# Designing a minibinder for ribosomal protein bS6

How can a small helical protein grip a surface where greasy and charged side chains lie side by side? Covering hydrophobic groups is favorable, but covering a charge without supplying a partner is costly. That is the problem posed by the strands and loops of this site on small ribosomal subunit protein bS6, from an Omnitrophica bacterium.

Target sequence: MEKSRSYSGLFIITPEKQGAIDEVTGSIGSVISENSGNIVKENMMGKKALAYPIKKKNEGVYYEVTFTAAPEAVIGMMRQFRINTNILRTLIDRNE

Starting binder, 81 residues: MLTREERLRLAERVVREYLREQGVPEEEIERVLEELRRDADRVLAVIERRKGRDEERAVARVARRFAFFSQAPGFPFEALQ

Modelled complex:
Amino acid sequence: MEKSRSYSGLFIITPEKQGAIDEVTGSIGSVISENSGNIVKENMMGKKALAYPIKKKNEGVYYEVTFTAAPEAVIGMMRQFRINTNILRTLIDRNE
Amino acid sequence: MLTREERLRLAERVVREYLREQGVPEEEIERVLEELRRDADRVLAVIERRKGRDEERAVARVARRFAFFSQAPGFPFEALQ
């Protein structure tokens, strides 16, 4: 069986999707499960003003997900998150 | 085993590298680094609680989370966990 580890994924989502936030968080979840990950918990932190603009946005919706996955699968997830235009910033780290 | 000074130097390097990778302006990076230095004892306490057997990874993880949440000032310090 593949070795699985716990990860924290942090996301800043574009404010334009605040009214349809489940669409973006759902797509994040799909990327995780499509890469054989399992979501352990989610934490919707809400919209915040940004200290400096990201991609010309002055606000962002903060979202955290704790998930398990094989370390090699995380690379593929990051690539998919990077091309998602609704995600302004992503940070994934092992919880370990 | 890293010393306090070595942990702080690594944390600063990780914060700077991460924010540069994200395209953050240098002025803002320096502001975040000043904040890190101001909160150094609290950040080091989080690192100590998390470090386990891989001290450098714990420093890097906490440093990156510090940088990530510094984008929206006012996040609770518990978010670094």
């Amino acid at each position: 069986m593949e070795k699985s580890r716990s990860y924290s994924g942090l996301f800043i989502i574009t404010p334009e999707k605040q009214g349809a936030i489940d669409e973006v968080t759902g797509s994040i979840g799909s990327v995780i499960s499509e890469n054989s990950g399992n979501i352990v918990k989610e934490n919707m932190m809400g919209k915040k003003a940004l200290a400096y603009p990201i991609k010309k946005k002055n606000e962002g919706v903060y979202y955290e997900v704790t998930f398990t996955a094989a370390p090699e699968a995380v690379i593929g997830m990051m690539r998919q998150f990077r091309i998602n235009t609704n995600i302004l910033r992503t940070l994934i780290d092992r919880n370990e | 085993m890293l010393t306090r000074e070595e942990r702080l130097r690594l944390a600063e390097r990780v914060v700077r590298e991460y924010l540069r990778e994200q395209g953050v302006p240098e002025e803002e990076i320096e502001r975040v680094l000043e904040e890190l230095r101001r909160d150094a004892d609290r950040v080091l306490a989080v690192i100590e609680r998390r470090k386990g057997r891989d001290e450098e990874r714990a420093v890097a993880r906490v440093a990156r989370r510090f940088a990530f949440f510094s984008q929206a000032p006012g996040f609770p310090f518990e978010a670094l966990q």

All structures here are models, so read every effect on binding as computed, not measured. Each step makes two mutations in the current lead, the best design so far, and is compared with it. Mutated positions always belong to the binder.

## The polar rim of the sheet

Q: Step 1 makes Y18->F in helix 1 and R64->H in helix 3. What happens?

A: Predicted affinity falls. Both new side chains still rest on target L91, but H64 lacks the arginine's salt bridge to target D93. That loss is a plausible cause, though the missing tyrosine hydroxyl may also matter. The starting design remains the current lead.

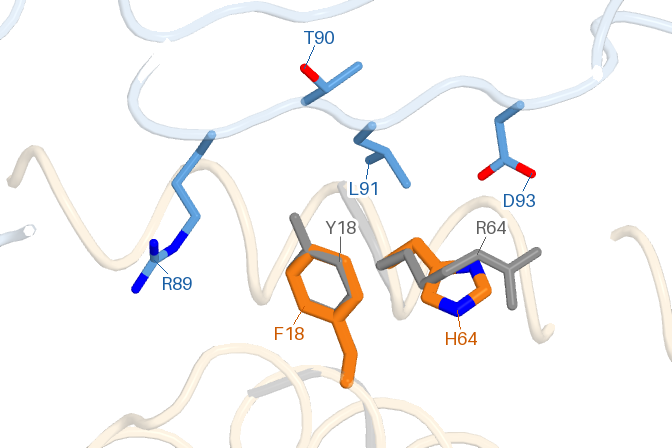
R64->H and Y18->F beside target R89, T90, L91 and D93, with old side chains gray, new ones orange and target residues blue. Only one of the repeated predictions is pictured each time, with dashes for its possible hydrogen bonds; only those that persist from model to model count as bonds in the text.

Q: How does Y18->L fare alongside R65->H in helix 3?

A: Computed binding stays about level. L18 loses hold of target L91. H65 still lies against target L10, trading a hydrogen bond to S8 and a salt bridge to E64 for a hydrogen bond to D93. The new bond may offset some losses. Neither mutation is kept.

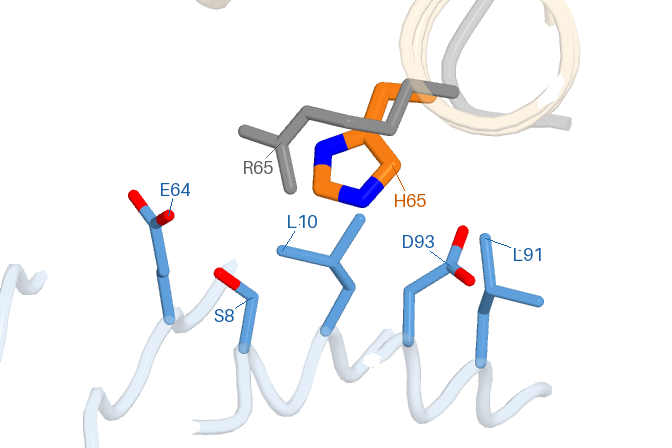
R65->H near target S8, L10, E64 and D93.

Q: Step 3 pairs V24->F, in the loop after helix 1, with R61->D in helix 3. What follows?

A: The design is predicted to bind more weakly. F24 meets target Y52 as valine did, although binder Q71 loses side-chain contacts with that ring. D61 gives up a hydrogen bond to target N95 and puts a negative charge beside target D93, so repulsion probably contributes. The pair is dropped.

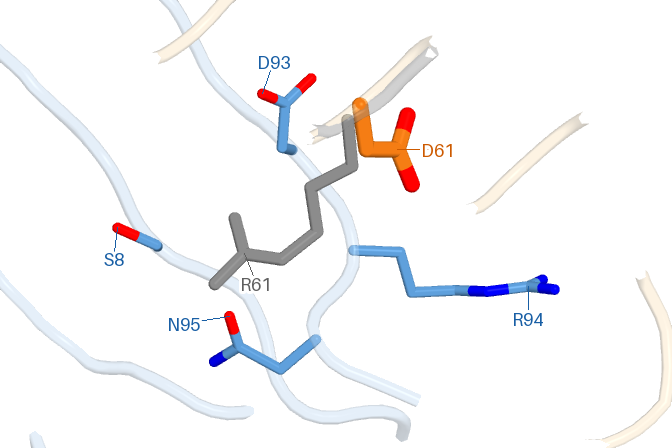
R61->D near target D93, R94 and N95.

## The middle of the sheet and the target's Y52 loop

Q: What comes of E28->T in helix 2 with Q71->L in helix 3?

A: Predicted affinity hardly moves. T28 no longer reaches target Y52. L71 keeps its packing against Y52 and its backbone hydrogen bond to target A51, while losing glutamine's bonds to Y52 and its contact with I54. Those polar bonds seem dispensable here. The current lead stands.

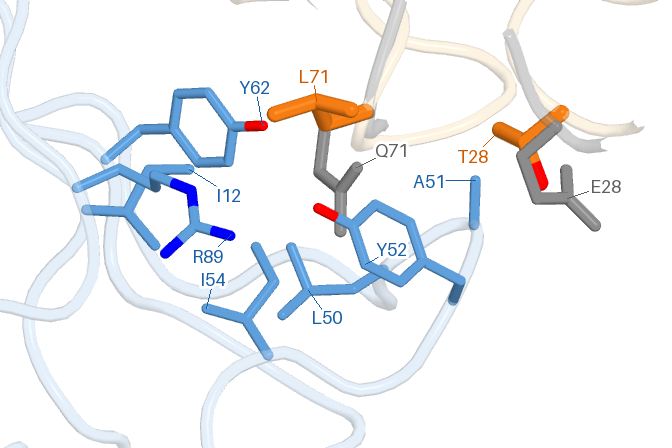
Q71->L and E28->T near target A51, Y52 and I54.

Q: Step 5 introduces L19->D in helix 1 and F68->S in helix 3. How does binding respond?

A: Computed binding goes down sharply. F68 lies across target L10, F11, I12, Y62, R89 and L91, whereas S68 offers only a backbone hydrogen bond to Y62. D19, replacing a leucine that merely grazes target Y52, gains a salt bridge to R89, but this probably cannot repay uncovering the hydrophobic patch. Both are discarded.

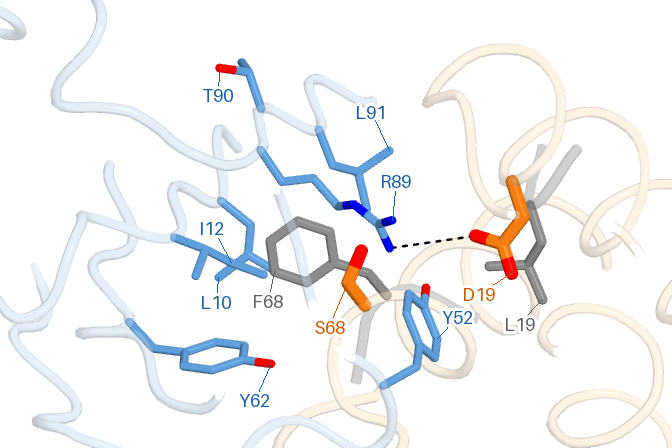
F68->S and L19->D among target L10, I12, Y62, R89 and L91.

Q: And L19->G together with Q71->Y?

A: Predicted binding is much the same. G19 makes no stable contact, but leucine had little to lose. Y71 retains the backbone bond to target A51 and leans on Y52 and R89, perhaps replacing glutamine's hydrogen bonds with packing. Nothing is carried forward.

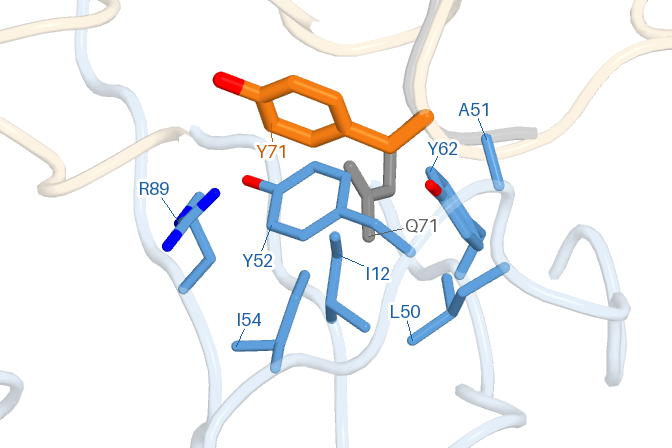
Q71->Y near target A51, Y52 and R89.

Q: Step 7 combines R57->K and F68->V, both in helix 3. What is the result?

A: This pair is predicted to diminish binding. K57 leaves the like-charged target R94 and finds no other partner. V68 still touches target L10, I12 and L91, but no longer packs against F11, Y62 or R89. As in step 5, a smaller residue at 68 probably covers too little surface. The current lead is unchanged.

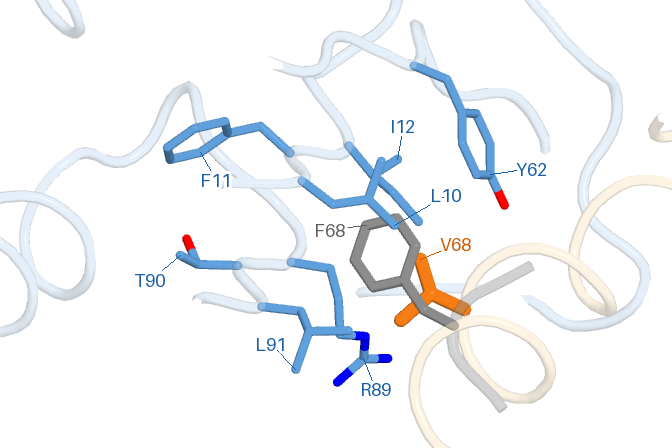
F68->V among target L10, F11, I12, Y62, R89 and L91.

## The loop after helix 3 and its neighbors

Q: What do E35->K in helix 2 and P73->K in the loop after helix 3 do?

A: Predicted affinity rises. Position 35 has no lasting target contact in either form. P73 only brushes target A51, while K73 nestles against A49, L50 and A51 and forms a backbone hydrogen bond with A49. Proline has no backbone NH to donate, which suggests an explanation, though neither mutation is tested alone. Elsewhere, binder Y18 gains a bond to the target T90 backbone, and binder F75 lets go of target M45 and K48. This design becomes the current lead.

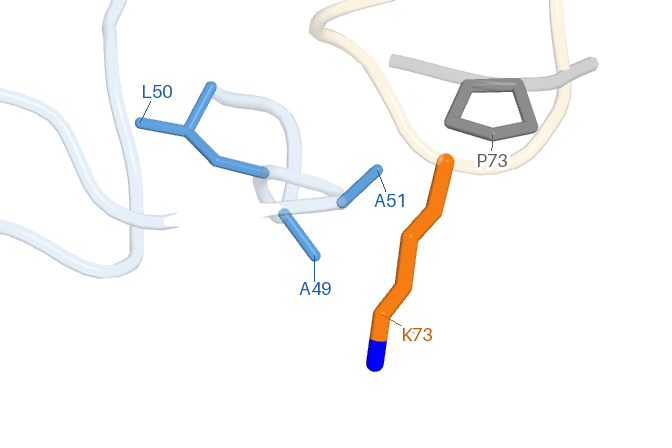
P73->K beside target A49, L50 and A51.

Q: Step 9 tries R57->A and F69->M in helix 3. Does anything shift?

A: Computed binding holds roughly steady. A57 drops a contact with target E96 but also removes the charge next to R94. M69 covers target L10, M45 and Y62 just as phenylalanine does, so a long, flexible hydrophobic side chain apparently serves. Neither is adopted.

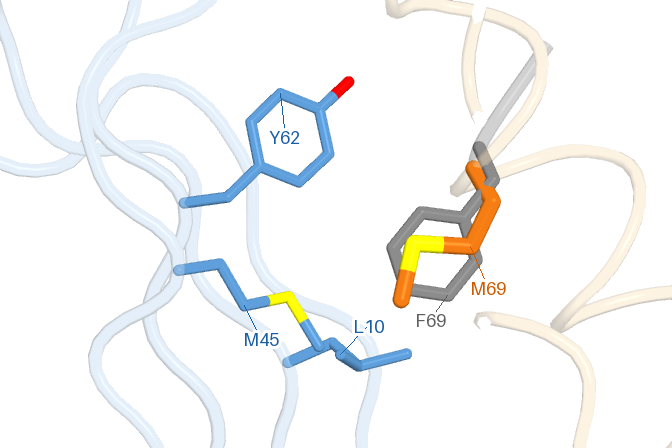
F69->M against target L10, M45 and Y62.

Q: What about A72->S and P76->S, both in the loop after helix 3?

A: The design is predicted to bind more tightly. Like alanine, S72 sits against target K48 and Y62, with a backbone hydrogen bond to Y62. Position 76 stays clear of the target before and after. These contacts do not explain the gain. Both serines join the current lead.

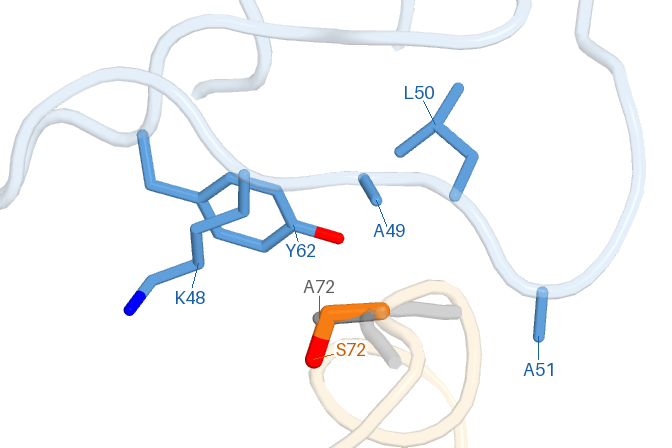
A72->S near target K48 and Y62.

## The sheet and its flanks

Q: Step 11 couples Y18->F with R61->Y. What is the effect?

A: Computed binding goes down. F18 keeps target L91 but loses packing on R89 and the hydrogen bond to the T90 backbone. Y61 still bonds to target N95 and lies against D93 and R94, but forfeits arginine's bond to the R94 backbone. Either polar loss could contribute. The pair is set aside.

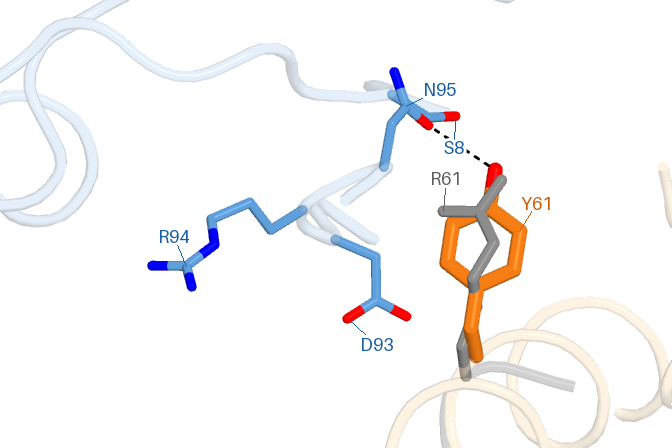
R61->Y near target D93, R94 and N95.

Q: How do F69->V and S72->L perform together?

A: Predicted affinity falls steeply. V69 no longer reaches target L10, M45 or Y62. L72 touches target I12 and Y62, but loses K48 and the backbone bond to Y62, and binder R65 loses its salt bridge to target E64. Too little bulk at 69, too much at 72, or both may unsettle the fit. Neither is retained.

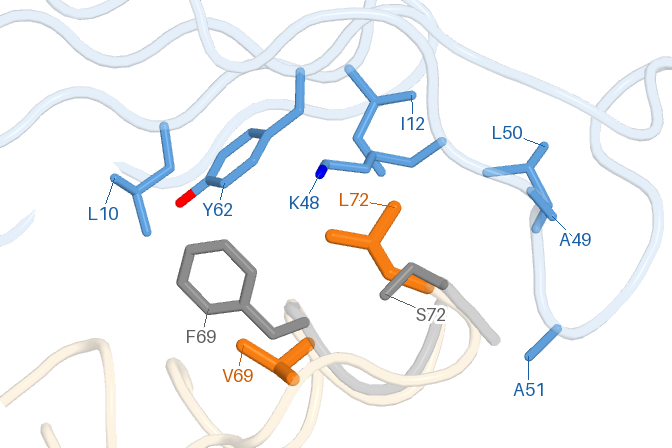
S72->L and F69->V near target L10, I12, K48 and Y62.

Q: Step 13 makes Y18->I and Q71->F. What happens?

A: The design is predicted to bind far worse. I18 scarcely reaches target L91 and loses R89 and T90. F71 packs against target I12, Y52, I54 and R89 and keeps the A51 backbone bond, but cannot supply glutamine's bonds to Y52 and R89. Steps 2, 4 and 6 tolerate similar changes in the starting design, so the cost may depend on the combination or on the bonds gained since. The current lead stays.

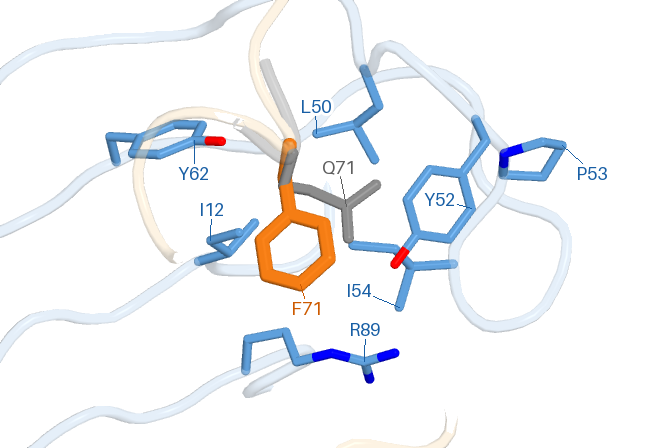
Q71->F among target I12, Y52, I54 and R89.

Q: What follows from E28->I with R57->Y?

A: There is little change in predicted affinity. I28 touches target Y52 as glutamate does. Y57 trades a hydrogen bond to the target E96 backbone for one to the R94 backbone, and packs against R94 without a like charge. The exchange appears even, and the pair is not kept.

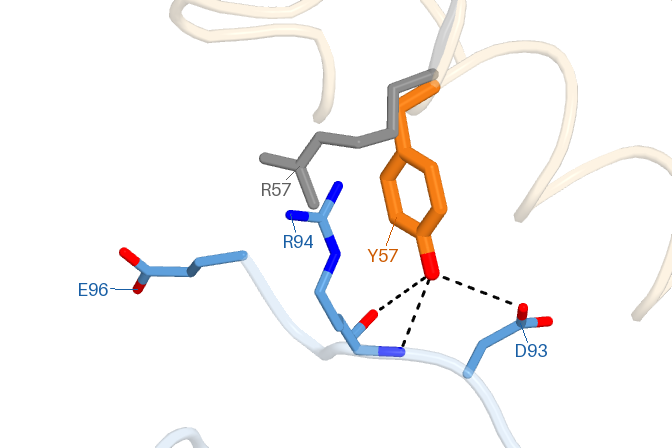
R57->Y near target R94 and E96.

## Helices 1 and 2 and the region around target Y62

Q: Step 15 changes binder L10->Y in helix 1 and E27->A in helix 2. How does it fare?

A: Computed binding is essentially unaltered. Neither position makes a persistent target contact before or after, which likely explains why. The current lead carries on.

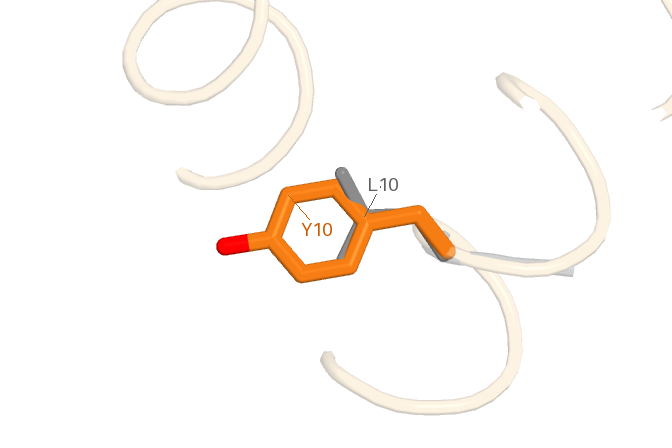
Binder L10->Y, with no target residue close enough to draw.

Q: What results from E28->Q with F69->W?

A: The design is predicted to bind about as well as before. Q28 preserves the contact with target Y52. W69 keeps target M45 and Y62 while exchanging L10 for K48, so there seems to be room for a larger ring. Neither mutation is taken up.

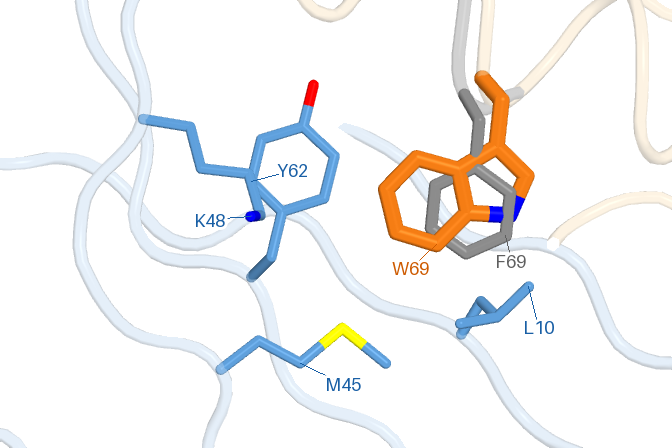
F69->W near target L10, M45, K48 and Y62.

Q: Step 17 pairs R50->L in helix 2 with S72->A. What is the outcome?

A: Predicted affinity falls. L50 loses arginine's hydrogen bond to the target N95 backbone, while A72 keeps serine's contacts with target K48 and Y62. The N95 bond also disappears in steps 2, 4, 9 and 16 at little net cost. Together with step 10, this hints that serine helps at 72, but no step isolates it. Both mutations are dropped.

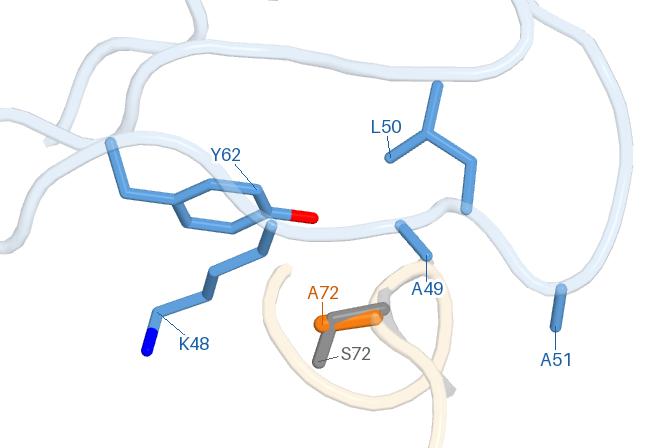
S72->A near target K48 and Y62.

## What this target wants

The best design is the one from step 10, carrying E35->K, A72->S, P73->K and P76->S. It is predicted to bind better than the start, and its interface is modeled with confidence.

Final sequence: MLTREERLRLAERVVREYLREQGVPEEEIERVLEKLRRDADRVLAVIERRKGRDEERAVARVARRFAFFSQSKGFSFEALQ

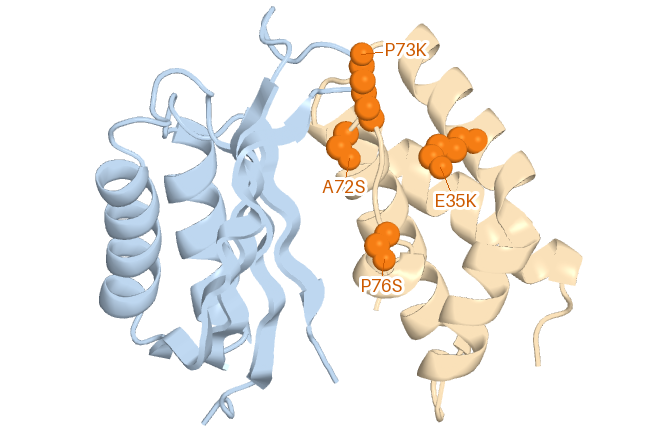
The final complex, with the target pale blue, the binder pale orange and side chains that differ from the start as orange spheres.

Because mutations come in pairs, preferences at single positions are inferences. The predictions favor a hydrophobic center, with binder F68 spread over target L10, I12, Y62 and L91, and a sizable nonpolar neighbor at 69, whether phenylalanine, methionine or tryptophan. Along the target's A49 to Y52 stretch, they favor backbone hydrogen bonds from binder 71 and 73, with lysine over proline at 73 and a small residue, preferably serine, at 72.

At the rim, they favor keeping binder R61 and R64 near target D93 and N95, and keeping Y18 and Q71 for their hydrogen bonds around target T90, R89 and Y52. Binder positions 10, 27, 28 and 57 appear more forgiving. The changes to avoid, by these predictions, are shrinking 68 or 69, enlarging 72, placing an acid beside target D93, and stripping the polar groups from 18 and 71 together.